Mutating a nanobody against a helical site on a Flavobacteriaceae histidine kinase

This site poses a problem of mixed chemistry: acids and lysines share a helical surface with aromatic and aliphatic side chains. A binder has to cover the greasy patches while supplying partners for any charges it shields from water. The target is a Flavobacteriaceae histidine kinase, possibly just one domain of it.

Target sequence: MNTLQDYKGFNREKSIEELQYTMLNHIESLQIVKEELQFLQFLTQAQIFNPNTMDLFERLEHFKKELDKRIHKSGKLIIDANFHANQIANKIECDELACDNYFINAHNELEQYIHQFSNQTSKFKQDLFQYFKSVIKTA

Starting nanobody: QLQLVESGGGLVQAGGSMRLSCAASRNIGDYIMGWHRQAPGKQRELVAKILLATENYADSVKGRFTISRDNTKNTVYLQMNSLKVEDTAVYYCAAREWGGDPEYWGQGTQVTVSS

In silico complex, binder last:
């Protein structure tokens, strides 16, 4: 038997507690992505590439610039996501439907930006992985 | 009540640059700030929005426009580069609380891009 609270049944809209849980998961995922990008950035500076690769410096500089941009964007999204999560925590005792709609609207808007960022960054990472496979020295 | 006043509009040649400013009457640190525009005979459209830290842009201005804020001056900026004739519009500054209501608008500033 669940001892945490009365279970009110599931509906198709998220509760305030579900919004908080979901946003905290987004924050963790964004932090992991940021760390992954930082590791990829480290790799672009390591001496692991075939030095005779055509246009190596130019291509790496392009990827370095994109990595910087996406690391910075991840940081900005984490700031906004933490703000939203804190707003939920400060208002979790609000029982009115208007409160629910307020946080649902804010949540949906921020989730759209996080989703767009995640999709664009996944495509970028795939491109960088393919490039690394083509230029990294193999044993 | 939050009051917003836009400035910096005017006439500019295509390919040129212009910077719009939006001065707020009080602290905007917790507000979502944005720029909208309305061309003659068209509906008002979002141009750029800034959450606390994250910017978002309409596809038509991506790469050419930059929104920024200076919370110490209670001011939001729109840097417009590589201007096109189709950017001609009245530009409005907007502010809203996190989650949507209420929304505050400036009076607008005219931007005219000549070919």
């Amino acid at each position: 038997m669940n001892t945490l609270q009365d279970y009110k049944g599931f509906n198709r809209e998220k509760s305030i507690e579900e919004l908080q849980y979901t946003m905290l998961n987004h924050i963790e995922s964004l932090q992991i992505v940021k760390e992954e990008l930082q590791f990829l950035q480290f790799l672009t500076q390591a001496q692991i590439f075939n030095p005779n690769t055509m246009d190596l410096f130019e291509r790496l500089e392009h990827f370095k610039k994109e990595l910087d941009k996406r690391i910075h964007k991840s940081g900005k999204l984490i700031i906004d996501a933490n703000f939203h999560a804190n707003q939920i925590a400060n208002k979790i005792e609000c029982d009115e439907l208007a409160c629910d709609n307020y946080f649902i609207n804010a949540h949906n808007e921020l989730e759209q930006y996080i989703h767009q960022f995640s999709n664009q960054t996944s495509k970028f990472k795939q491109d960088l992985f393919q490039y690394f496979k083509s230029v990294i020295k193999t044993a | 009540q939050l009051q917003l006043v836009e400035s910096g509009g005017g006439l500019v040649q295509a390919g040129g640059s212009m910077r719009l400013s939006c001065a707020a009457s009080r602290n905007i640190g917790d507000y979502i700030m944005g720029w909208h525009r309305q061309a003659p005979g068209k509906q008002r459209e979002l141009v750029a929005k800034i959450l606390l830290a994250t910017e978002n842009y309409a596809d038509s201005v991506k790469g050419r426009f930059t929104i920024s804020r200076d919370n110490t001056k209670n001011t939001v900026y729109l840097q417009m580069n590589s201007l096109k004739v189709e950017d001609t519009a009245v530009y409005y500054c907007a502010a809203r609380e996190w989650g949507g209501d209420p929304e505050y608008w400036g009076q607008g500033t005219q931007v005219t891009v000549s070919s």

The structures, and every call on whether binding rises, falls or holds, are computed rather than measured. Numbering runs sequentially along each chain, not by an antibody scheme. Each candidate is made from the parent, meaning the best design so far.

1. T54V, in CDR2, has an estimated affinity far below the parent's. The binder's T54 lies against target K73 and L77, hydrogen-bonds to the K76 backbone, and bonds to D80 through both side chain and backbone. Valine has nearly the same shape, yet the candidate cannot be placed reliably on the target, which suggests that the hydroxyl matters.

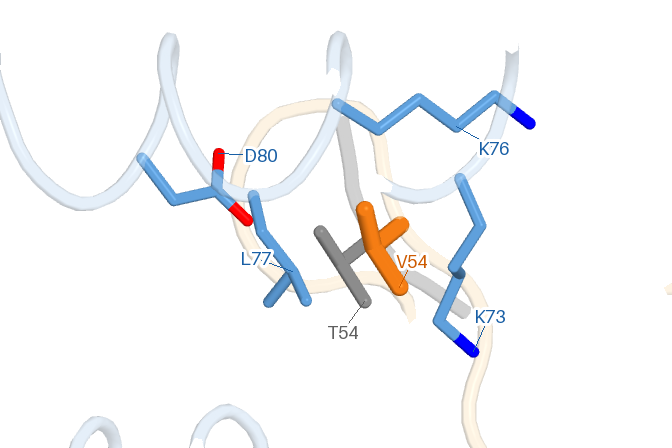
T54V laid onto the parent's pose, with the old side chain gray, the new one orange, and target K73, K76, L77 and D80 blue. Throughout, dashed lines are the polar contacts of just the one model drawn; some don't hold up in repeat predictions, and the text doesn't count them.

2. With G100A, in CDR3, the predicted grip loosens sharply. G100 only grazes target Y102, and the mutant has no dependable bound model, so contacts do not explain the loss. The loop may need a backbone shape that glycine adopts most easily.

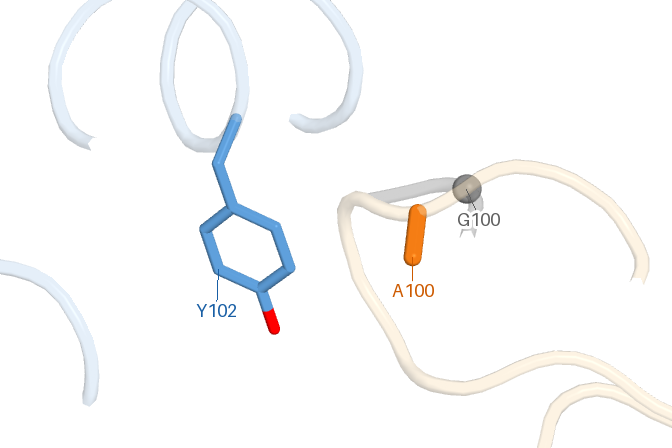
G100A laid onto the parent's pose, beside target Y102.

3. The CDR2 candidate L51K, A53S, E55R is predicted to be strongly affinity-lowering. In the parent, L51 rests on target D80 and Y113, A53 fits against K76 and I79, and E55 forms a salt bridge with K76. No convincing complex emerges. Reversing a charge opposite a lysine and adding one at a packed position are both plausible costs, but neither is isolated.

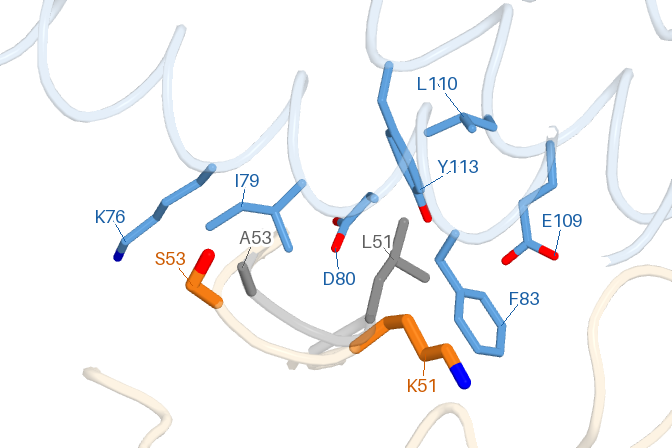
A53S and L51K laid onto the parent's pose, near target K76, I79, D80 and Y113.

4. After K49R, in CDR2, computed binding is greatly reduced. K49 pairs with target E109 and hydrogen-bonds to Y113. Arginine keeps the charge but yields no trustworthy pose, perhaps because its longer, flat-tipped side chain cannot fit where lysine does.

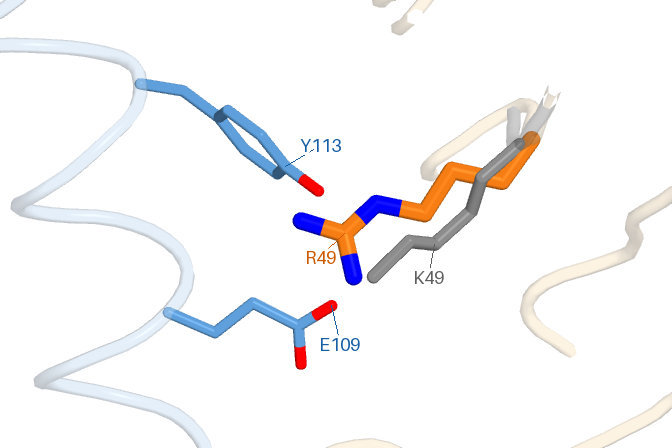
K49R laid onto the parent's pose, with target E109 and Y113.

5. Grafting T54R, N56V and G100W onto the parent loosens its modelled grip severely. The binder gives up the T54 hydroxyl at target D80, alters the CDR2 residue lying on Y113, and puts a large ring where glycine skims Y102. With no settled placement, the blame cannot be divided, though positions 54 and 100 are each sensitive alone.

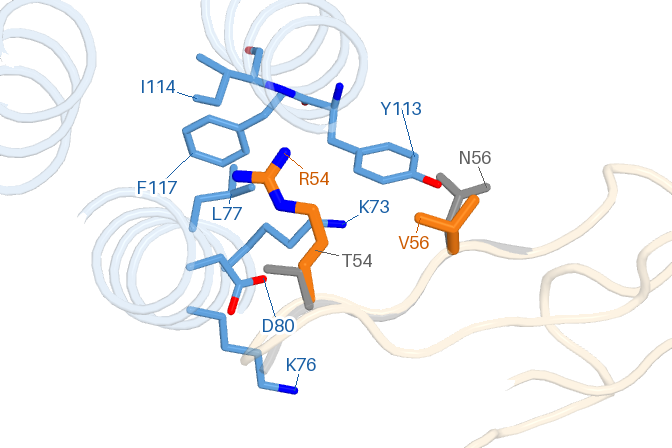
T54R and N56V laid onto the parent's pose, near target K76, L77, D80 and Y113.

6. The mutations are L51V, A53I and E55Y, and the expected hold is much looser. The parent's small A53 sits against target K76 and I79 while its backbone bonds to D80, so isoleucine may crowd that close approach. Tyrosine also cannot replace E55's salt bridge to K76. Both explanations are inferences, since the binding mode is unresolved.

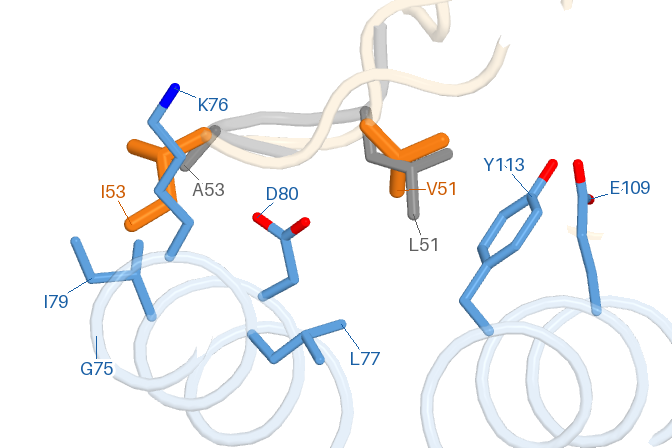
A53I and L51V laid onto the parent's pose, near target K76, I79, D80 and Y113.

7. T54Y has an estimated affinity below the parent's. The drop is smaller than with valine, though again no reliable complex forms. Tyrosine has a hydroxyl but carries it far from the backbone, probably too far to reproduce threonine's bonds to target K76 and D80.

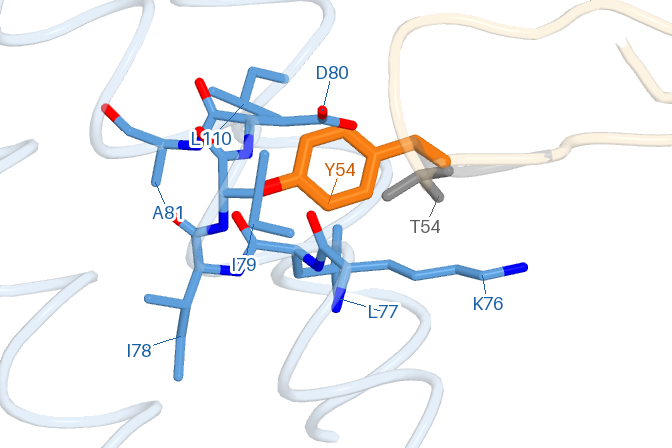
T54Y laid onto the parent's pose, near target K76, L77, D80 and L110.

8. With W98P, in CDR3, the predicted grip weakens greatly. W98 covers target F83 and H84 and hydrogen-bonds to H84. Proline offers neither a broad ring face nor a donor, and it restricts the backbone. Any of these could explain why the candidate finds no clear pose.

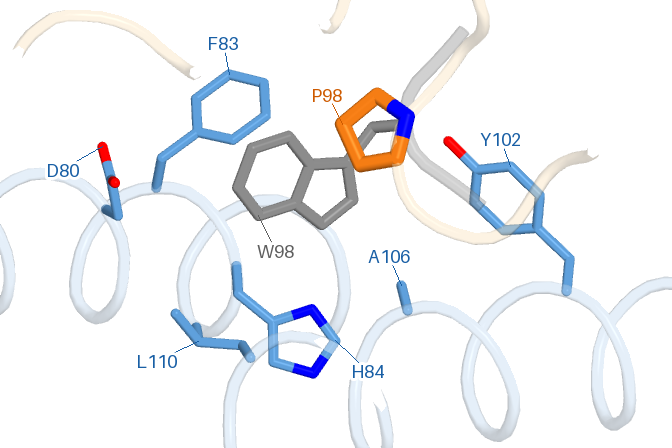
W98P laid onto the parent's pose, near target F83, H84 and A106.

9. The combination K49S, L51A, R96Y is predicted to lower affinity steeply. K49 in CDR2 and R96 in CDR3 both form salt bridges with target E109. This candidate removes both charges and trims the leucine lying on D80 and Y113. Its placement is uncertain, and leaving E109 unpaired is one likely contributor.

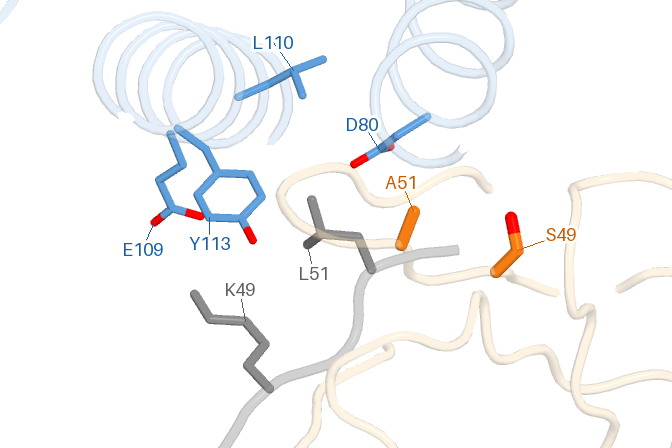
L51A and K49S, with target D80, E109, L110 and Y113.

10. After D30N, in CDR1, computed binding is greatly improved, and this candidate becomes the parent. D30 only brushes target F83, and N30 makes no persistent contact in this model. Elsewhere, the binder's E55 gains a backbone hydrogen bond to target K73. Local contacts do not explain so large a gain. Removing a negative charge may help the loops settle or ease the approach to the site's acids.

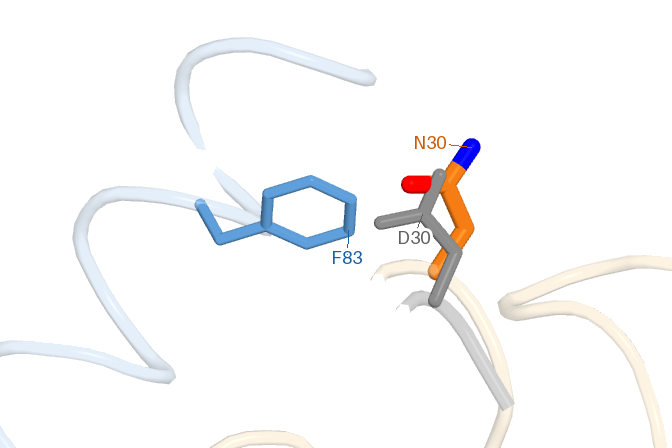
D30N beside target F83.

11. Adding L51F, N56G and G100T to the parent loosens its modelled grip drastically. In this parent, L51 and N56 both lie against target Y113, and N56 also hydrogen-bonds to it. Phenylalanine could crowd that spot, glycine removes the asparagine side chain, and threonine replaces the sensitive glycine near target Y102. No dependable pose is available to distinguish these effects.

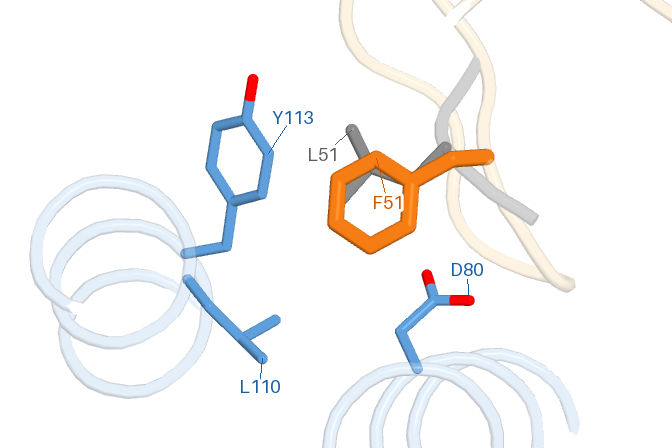
L51F laid onto the parent's pose, with target D80, L110 and Y113.

12. The mutations are M33L, L52I and D101N, one in each CDR, and the expected hold is tighter. All three carry forward. I52 keeps leucine's backbone bond to target D80 and its packing against F83. Position 33 has no lasting target contact before or after, while N101 loses the hydrogen bond and packing that D101 has with target Y102. The contacts do not account for the gain, and no single mutation can take the credit.

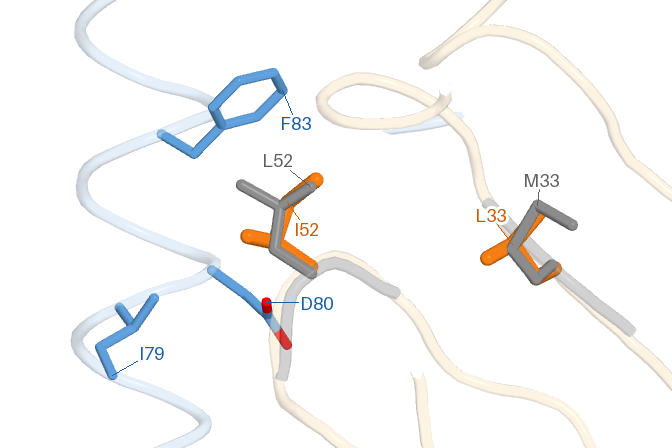
L52I and M33L, with target I79, D80 and F83.

13. The candidate L51V, E97N, W98M has an estimated affinity far below the parent's. The parent's W98 now touches target A106 as well as F83 and H84, whereas E97 hardly reaches Y102. Methionine is hydrophobic but lacks the flat ring and its NH donor. That makes it a reasonable suspect, although L51 is shortened too and the complex cannot be modelled with confidence.

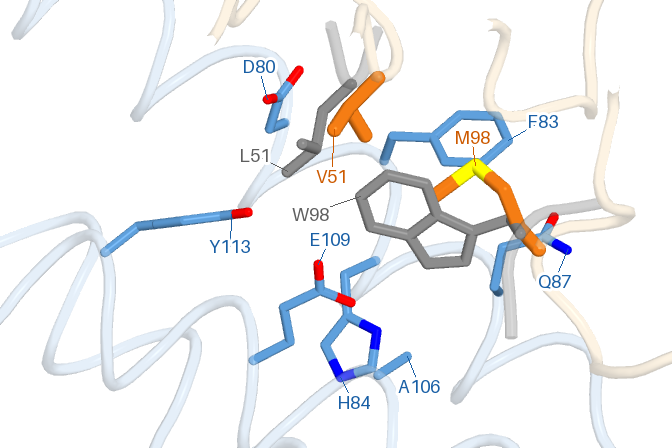
W98M and L51V, near target D80, F83, H84, A106 and Y113.

14. With L51M, the predicted grip neither tightens nor loosens appreciably, so the parent stays. Methionine keeps the contact with target Y113 and trades D80 for L110, while the binder's K49 recovers a hydrogen bond to Y113 that the current parent lacks. A flexible hydrophobic side chain of similar volume seems to serve about as well as leucine.

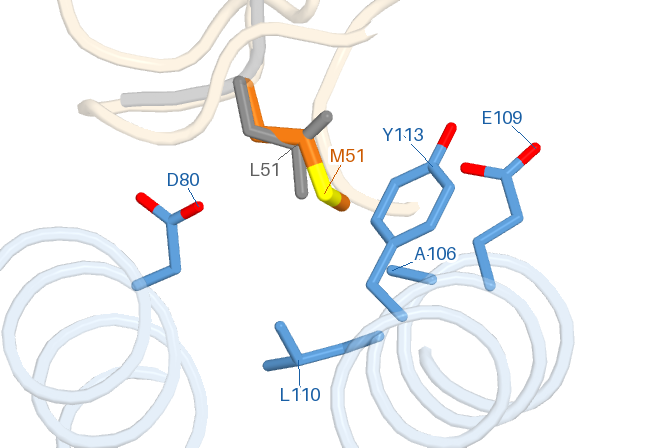
L51M, near target D80, L110 and Y113.

15. L51V on its own is predicted to be affinity-lowering. Valine still touches target D80 and Y113, the binder's K49 regains its bond to Y113, and T54 adds packing against target K76 and D80. These contacts do not explain the decline. Valine is shorter than leucine or methionine and branches next to the backbone, so it may fill the space less well.

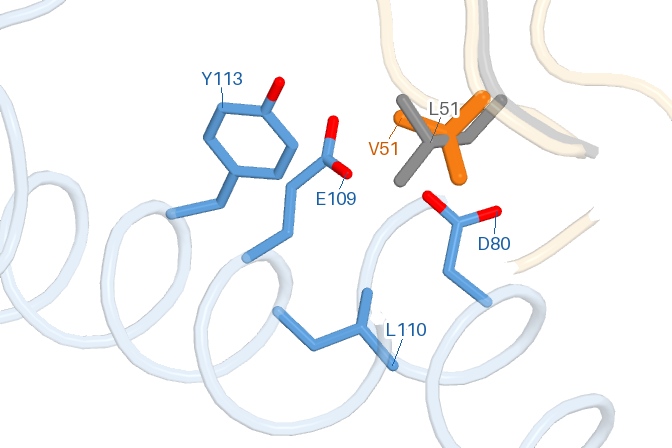
L51V, with target D80, E109, L110 and Y113.

16. After N56S, R96Y and W98E, computed binding is greatly reduced. S56 stays against target Y113 and adds a hydrogen bond, but Y96 loses the salt bridge to E109. E98 pairs with target K91 in place of tryptophan's contacts with F83, H84 and A106. The binder's I52 also picks up target I79, while E55 loses its backbone bond to K73. The new interactions apparently cannot repay those lost.

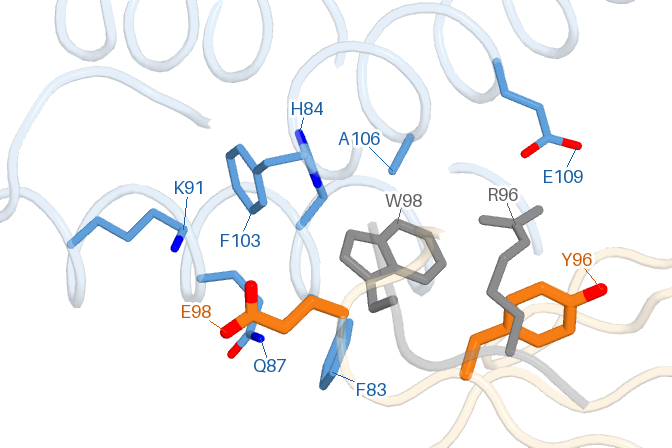
W98E and R96Y, near target F83, H84, K91, A106 and E109.

The best design overall is candidate 12, carrying D30N, M33L, L52I and D101N. It is predicted to bind far better than the start, with a confidently modelled interface in which N30 rests against target F83.

Final sequence: QLQLVESGGGLVQAGGSMRLSCAASRNIGNYILGWHRQAPGKQRELVAKILIATENYADSVKGRFTISRDNTKNTVYLQMNSLKVEDTAVYYCAAREWGGNPEYWGQGTQVTVSS

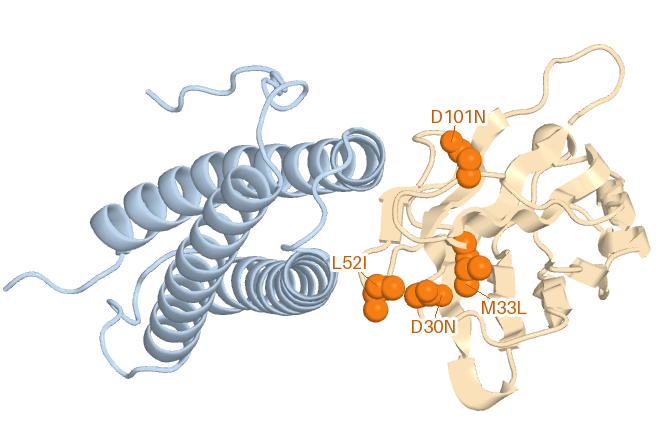
The final complex, with the target pale blue, the binder pale orange, and the side chains that differ from the start as orange spheres.

The predictions favor a binder whose CDR2 closes around target D80, using backbone hydrogen bonds from positions 52 to 54 and the short hydroxyl side chain of T54. Position 51 does best with leucine or methionine against target Y113, which N56 also contacts. Around this core, the favored design matches charges, with binder K49 and R96 facing E109 and binder E55 facing K76, while W98 lays its ring over target F83 and H84. Support for keeping A53, E55, N56 and R96 comes only from contacts and combined mutations.

The models disfavor valine or tyrosine at 54, replacing G100 or W98, and even conservative-looking swaps such as K49R and L51V. The predicted gains preserve the core contacts, and both include turning a peripheral aspartate into asparagine, although only D30N shows that benefit on its own.